The target is a bacterial polymerase nucleotidyl transferase domain-containing protein.

Target sequence: MLVSKHTVLSGAKRNQADKISQEFANNVRKKLGNRIKQIILFGSRARGDFYEGSDYDILIVLNKREKDFQEVILDESVEIMNKYYALIGCIVCDEKEWERKKRFPLGLNILKEGFEL

Starting minibinder: PSLKEHQEQLKILARYLAKLKDLIKKGAANREILEFARFIRRKIKKMKLYPETKEKAIAFIEYVEEKFEELVEEEEAQ

Here is the predicted structure of the unmutated complex.
């Protein structure tokens, strides 16, 4: 249906994983402001079935793809990697691309398991 | 690779990416940024990273290369 059951994954464990991804999201929102429509954590970190050292899979939906967003995302990803030695794997799309992705397996999985940041 | 090897390689990658970020921030020449991104990509290919992480890192750096290849071409066309 919507969310698979994780035997132990509850607020406490999810909160620790979410702090790194939330810090990234907060930093990106500070710099890009209202150009950000959504930032969604997905993949193993959202499902709770990650292994130690797993990447953070993040979707960023912008209202438009402008040139300078790439520098912001690079900057904040490097900050997180330097601070936590964790890779942020970003997918960046505009609203039209996201509407299309929602119809395909990756987008459907994000809708099912994603956690808005 | 083991978790330890993977994490040690991520520390090295983070330092390369931090330098790339510094070059961009201080306004280094586009060709210098491009060539350093290409150097990073070659390093990533040899790193003992989890395969999924290596794939994502390569995709990211190739995206940076594409951006700066465009900028270099525009400069050299003038």
């Amino acid at each position: 249906m919507l969310v698979s059951k994780h035997t132990v994954l509850s607020g406490a464990k999810r909160n620790q994983a979410d702090k790194i991804s939330q810090e990234f999201a907060n930093n990106v929102r500070k710099k890009l402001g209202n150009r950000i429509k959504q930032i969604i954590l997905f993949g193993s970190r959202a499902r709770g079935d990650f292994y130690e050292g797993s990447d953070y899979d993040i979707l960023i939906v912008l209202n438009k793809r402008e040139k300078d967003f790439q520098e912001v995302i690079l900057d904040e990803s490097v900050e997180i990697m330097n601070k936590y030695y964790a890779l942020i794997g970003c997918i960046v799309c505009d609203e039209k691309e996201w509407e299309r992705k929602k119809r395909f397996p990756l987008g459907l999985n994000i809708l099912k398991e994603g956690f808005e940041l | 690779p083991s978790l330890k090897e993977h994490q040690e390689q991520l520390k090295i990658l983070a330092r390369y990416l931090a330098k790339l970020k510094d070059l961009i921030k201080k306004g280094a020449a586009n060709r210098e940024i491009l060539e350093f991104a290409r150097f990073i990509r070659r390093k990533i290919k040899k790193m003992k990273l989890y395969p999924e992480t290596k794939e994502k890192a390569i995709a990211f750096i190739e995206y940076v290369e594409e951006k700066f290849e465009e900028l270099v071409e525009e400069e050299e066309a003038q």

All structures and binding outcomes here are computed predictions, and none comes from an experiment.

## Variant 1: L3→K

L3, in the binder's first helix, rests against target loop residue E52. Carrying L3→K, the binder is predicted to bind worse than the parent (the best design so far, here the starting one). K3 forms a salt bridge with target E52, but binder Y50 loses target G53 and binder K56 loses target L87. The new charge pair probably doesn't repay that packing.

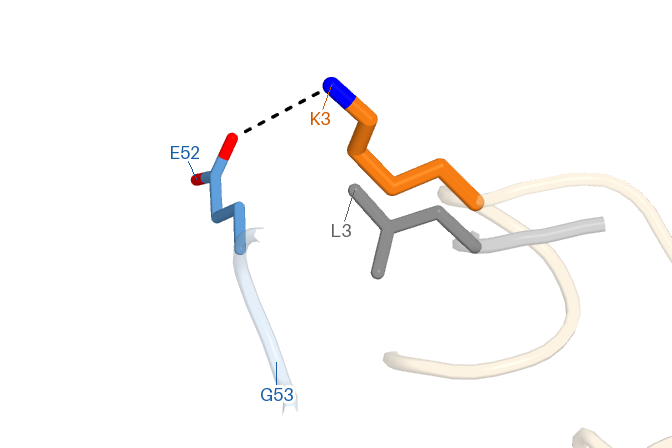
L3→K beside target E52 and G53, with the old side chain gray, the new one orange and target residues blue. In every panel, a dashed line is a polar contact in that particular model; the text follows the consensus of the predictions, so the two can differ.

## Variant 2: T53→Y

Binder T53, in helix 3, hydrogen-bonds to target D55 and lies against both D55 and L87. In predicted binding, T53→Y against the parent is a large advantage to the parent. The variant has no reliable docked position. Likely the ring can't fit where threonine does, or put its hydroxyl in the same place.

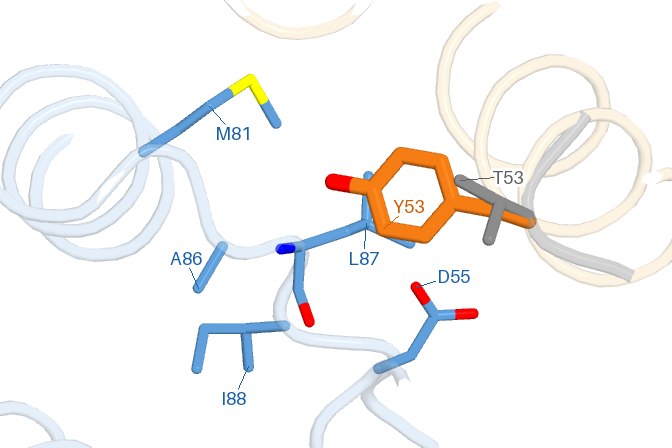
T53→Y laid onto the parent's pose, with target D55, M81 and L87.

## Variant 3: K11→R

K11 in binder helix 1 leans on target Y85. The K11→R variant looks like neither a better nor a worse binder in the prediction, so lysine stays. Arginine keeps the Y85 contact, which suggests either long, positive side chain can serve.

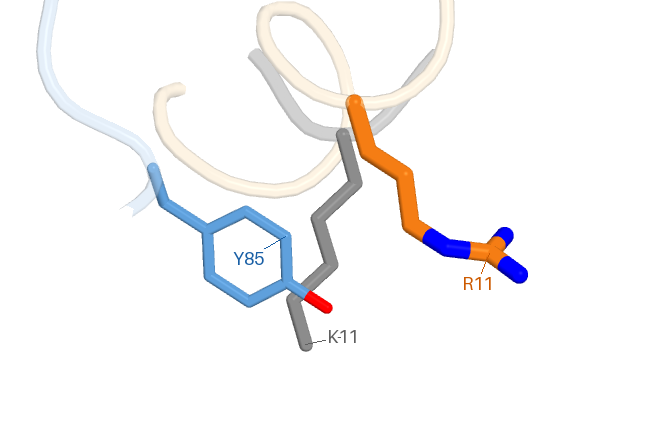
K11→R next to target Y85.

## Variant 4: H6→Y

H6, also in binder helix 1, only grazes target G53. For the H6→Y variant, the modelled interface binds far worse. No dependable pose emerges, so contacts can't explain the drop. One possibility is that the larger ring crowds the target loop.

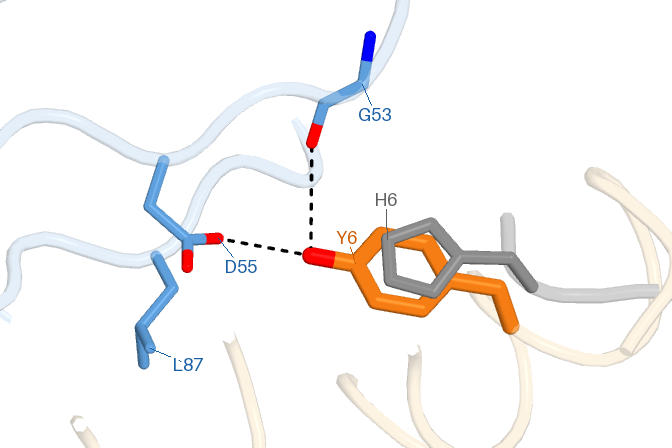
H6→Y near target G53, D55 and L87.

## Variant 5: L10→R

One turn along, binder L10 makes light contact with target M81 and Y85. When you put L10→R into the binder, predicted affinity falls sharply. The complex can no longer be placed with confidence, plausibly because a long, charged side chain is being pushed into a largely nonpolar spot.

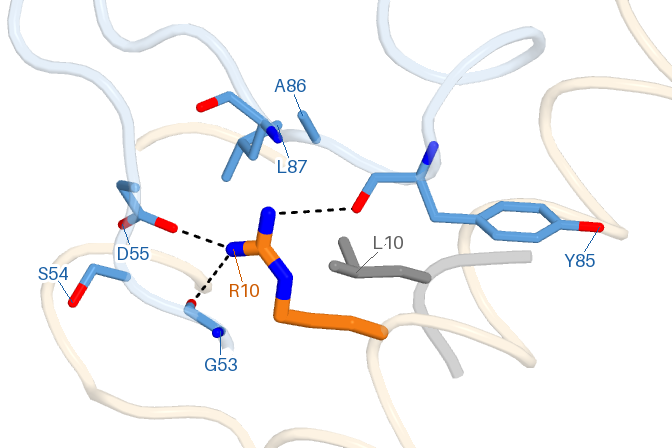
L10→R among target D55, Y85, A86 and L87.

## Variant 6: L3→H

This edit returns to binder L3 and its contact with target E52. The model estimates that L3→H diminishes binding. Histidine still touches that glutamate, but binder K56 comes off target L87, as it does with L3→K. A sizeable polar residue here may shift how the binder sits.

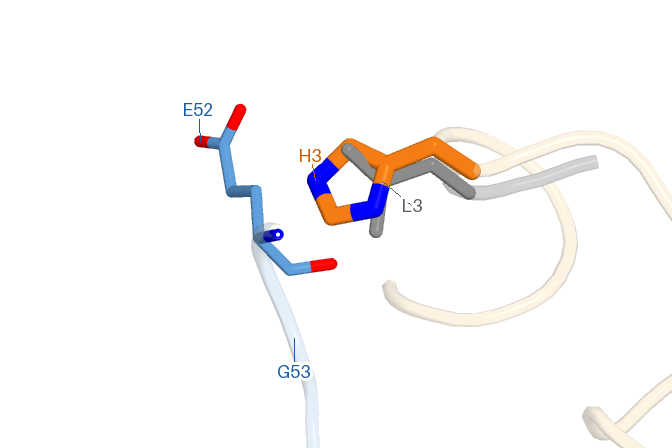
L3→H beside target E52 and G53.

## Variant 7: F60→R

F60 in binder helix 3 sits against L74 on a target helix. Carrying F60→R, the binder is expected to bind like the parent, which keeps its phenylalanine. R60 still touches L74, so the hydrocarbon stretch of arginine may stand in for the ring.

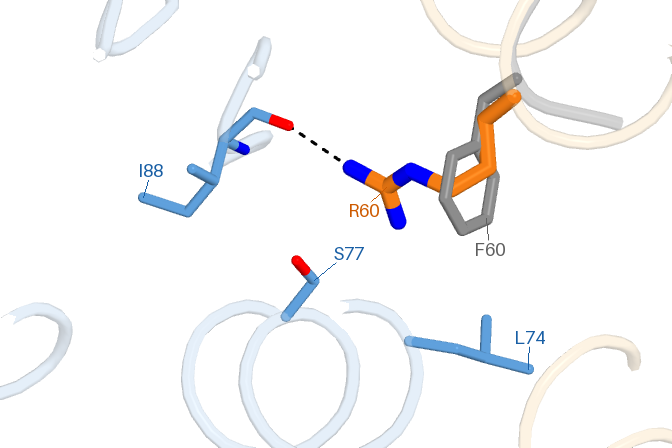
F60→R with target L74, S77 and I88.

## Variant 8: H6→T

Here binder H6, with its faint contact to target G53, becomes smaller. Comparing H6→T with the parent on computed binding, the advantage goes to the parent.

T6 makes no lasting contact. Binder L20, K25 and Y63 pick up target L74, E71 and F69, respectively, while binder Y50 loses target G53, binder K56 loses target L87, and Y63 loses its hydrogen bond to target Q70. Since both a larger and a smaller replacement do worse, histidine may help seat this end of the binder.

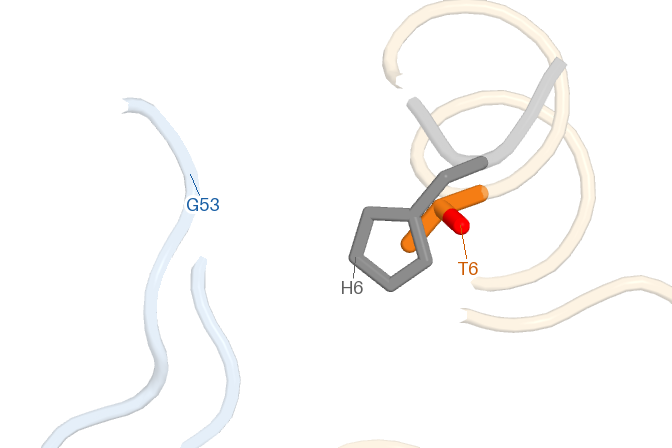
H6→T near target G53.

## Variant 9: Y63→Q

Y63 in binder helix 3 lies against target Q70 and hydrogen-bonds to it. The Y63→Q variant looks like a far better binder in the model, and it becomes the parent.

Q63 hydrogen-bonds to the backbone of target strand residues C90 and V92. A glutamine amide has both a donor and an acceptor, so it can pair with exposed backbone groups, and that probably anchors the helix. Across the interface, binder L20 gains target L74 and binder K21 and K25 gain target E71, although binder K56 leaves target L87.

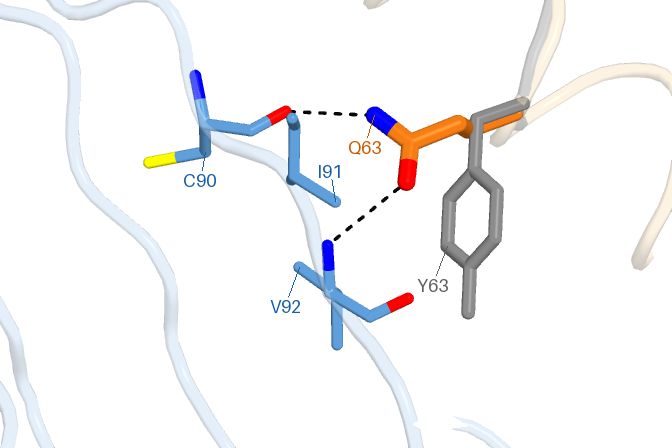
Y63→Q with the old binder laid onto the new pose, beside target C90, I91 and V92.

## Variant 10: A57→Y

A57 in binder helix 3 just brushes target L87. For the A57→Y variant, the interface is predicted to bind far worse. There is no trustworthy pose to inspect, but the likely problem is space: a gap that holds a methyl group may have no room for a phenol ring.

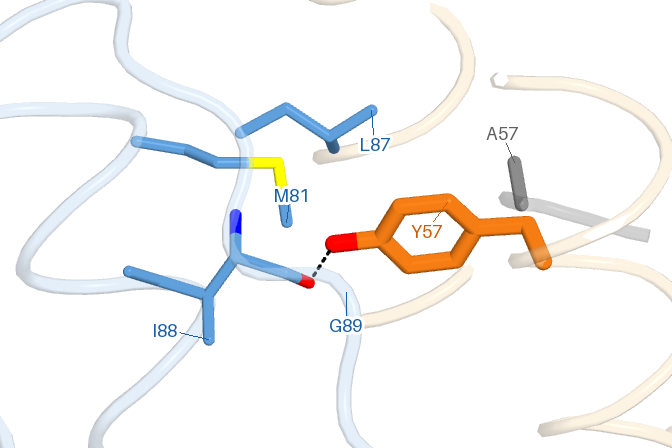
A57→Y with target M81, L87, I88 and G89.

## Variant 11: Q63→W

Binder Q63 holds the backbone of target C90 and V92. When you put in Q63→W, computed affinity falls. Tryptophan settles against target F69, Q70 and I73 instead. Binder K25 gains a salt bridge to target D75, but binder L17 and L20 lose target L74, and binder K21 loses target E71. Extra bulk seems a poor substitute for the backbone hydrogen bonds.

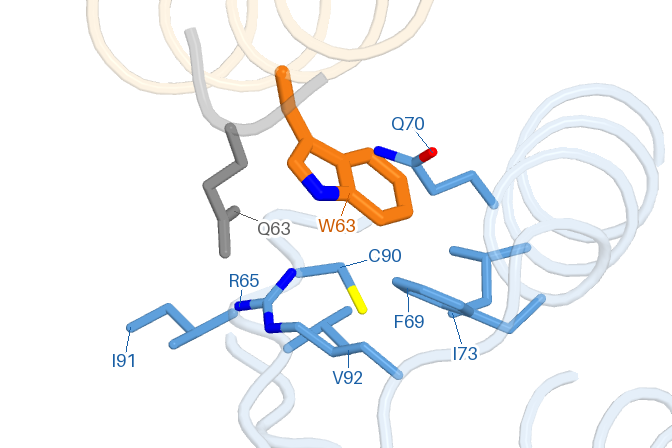
Q63→W with target F69, Q70, I73, C90 and V92.

## Variant 12: Y50→R

Y50, in the binder loop before helix 3, rests on target Y51. The model estimates that Y50→R boosts binding, so this edit is carried forward too. R50 keeps the Y51 contact and adds a hydrogen bond to the backbone of target E52. That bond, and a positive charge near an acidic loop, may account for the gain.

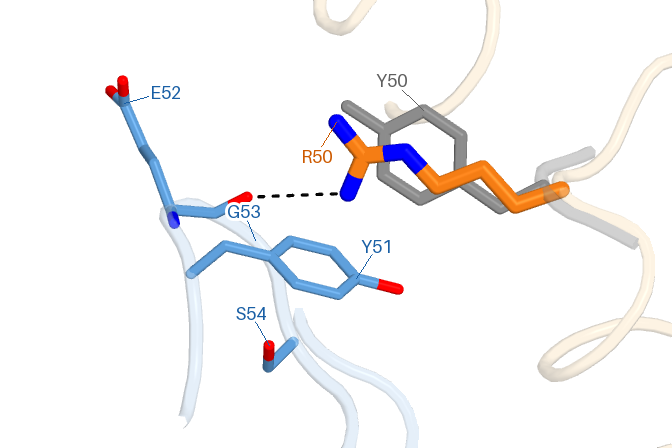
Y50→R beside target Y51, E52, G53 and S54.

## Variant 13: Q63→E

In this parent, binder Q63 touches target I91 as well as bonding to the C90 and V92 backbone. Carrying Q63→E, the binder is predicted to bind worse.

E63 trades the strand for a salt bridge with target R65. Binder N30 loses its hydrogen bond to target K67, and binder K56 and F60 lose packing with target D57 and I73, respectively. Glutamate has nearly glutamine's shape but lacks its side-chain donor, which points to the amide as the useful feature.

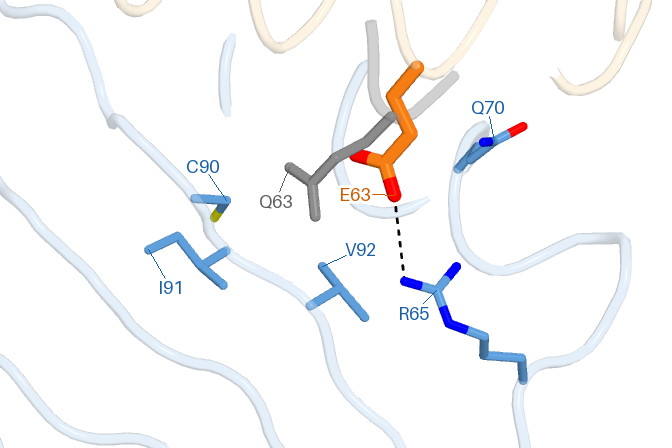
Q63→E with target R65, Q70, C90, I91 and V92.

## Variant 14: K67→F

Binder K67, in helix 3, hydrogen-bonds to the backbone of target R65 and touches target E66 and K67. Set K67→F against the parent, and the predicted binding advantage goes to the variant, which becomes the parent.

The ring gives up the hydrogen bond but lies across target R65, E66, K67 and Q70. These polar residues have hydrocarbon stems, which probably make a good surface for it. Binder L10 moves from target A86 to Y85, binder I24 gains target K67, and binder L3 slips away from target E52.

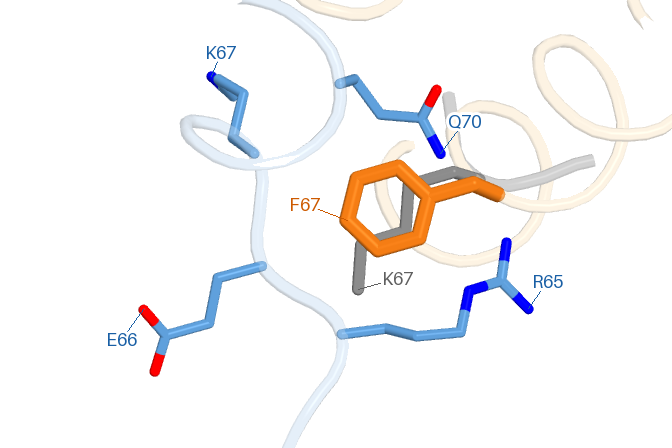
Binder K67→F with target R65, E66, K67 and Q70.

## Variant 15: L13→E

L13 in binder helix 1 contacts target M81. In the model, the L13→E variant looks no stronger or weaker a binder than the parent, and it isn't kept. E13 still touches M81, binder L3 regains target E52, and binder L10 exchanges target Y85 for A86 and L87. Perhaps the glutamate's stem does the packing while its charge reaches water.

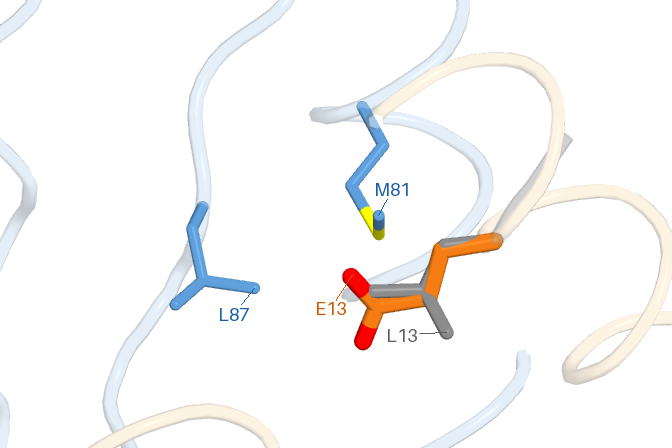
L13→E near target M81 and L87.

## Variant 16: L3→A

By now binder L3 hardly reaches target E52. For the L3→A variant, the interface is computed to bind no differently, and leucine stays. A3 has no stable target contact, while binder Q63 adds packing with target V92. Leucine appears dispensable in this parent, so the earlier losses may reflect what lysine and histidine introduce, or the different parent.

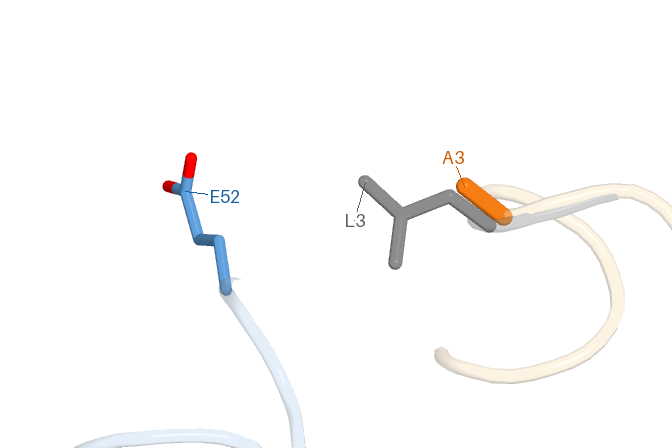
L3→A beside target E52.

## Variant 17: K25→R

K25 in binder helix 1 lies against target E71. When you put in K25→R, predicted affinity holds, so the parent is unchanged. R25 keeps that contact and forms salt bridges with target E71 and D75, and binder I24 also reaches E71. The added contacts don't explain the tie, though salt bridges exposed to water often bring little net gain.

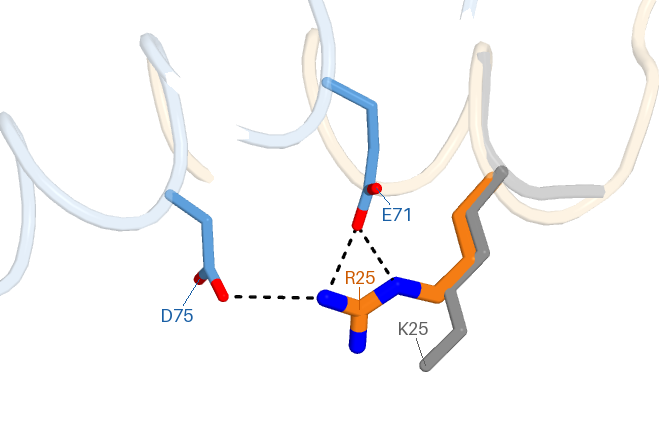
K25→R with target E71 and D75.

## The overall best design

The best design is Y50→R + Y63→Q + K67→F. It is predicted to bind far better than the start, with a confidently modelled interface.

Final sequence: PSLKEHQEQLKILARYLAKLKDLIKKGAANREILEFARFIRRKIKKMKLRPETKEKAIAFIEQVEEFFEELVEEEEAQ

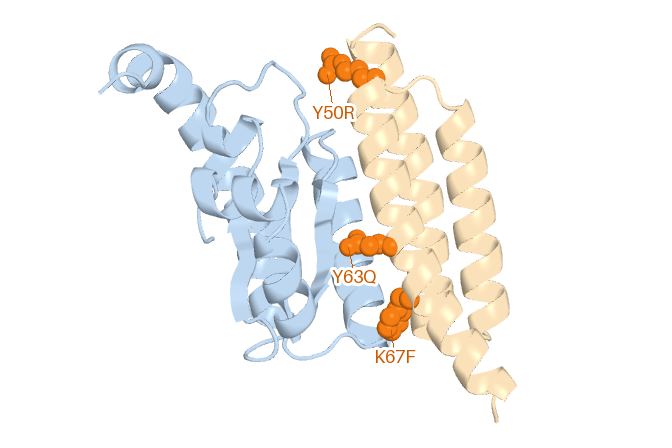
The whole final complex, with the target pale blue, the binder pale orange and the side chains of Y50→R + Y63→Q + K67→F as orange spheres.

## What this target wants

The predictions most clearly favor glutamine at binder position 63, where its amide can pair with the backbone of target C90 and V92. Tyrosine, tryptophan and glutamate all do worse there. They also favor phenylalanine at 67, lying over target R65, E66, K67 and Q70, and arginine at 50, against target Y51. R50's backbone hydrogen bond is absent from the final model, so its role is less certain.

The rest of the modelled interface is a nonpolar middle with polar edges. Binder L13, A14, L17, A18, L20 and F60 cover the target helix around L74, V78 and M81, while binder L10 and K11 meet target Y85. Binder T53 hydrogen-bonds to target D55, binder K56 pairs with target D55 and D57, and binder K21 with target D75. Glutamate at 13 and arginine at 60 are tolerated, and swapping lysine for arginine at 11 or 25 brings no clear benefit.

Near the target's D55 and L87 loops, the predictions favor keeping binder H6, a nonpolar L10, and small residues at 53 and 57. They disfavor tyrosine at 6, 53 or 57, threonine at 6, arginine at 10, and lysine or histidine at 3. Several of these positions scarcely touch the target, so don't assume that a light contact leaves room for something bigger.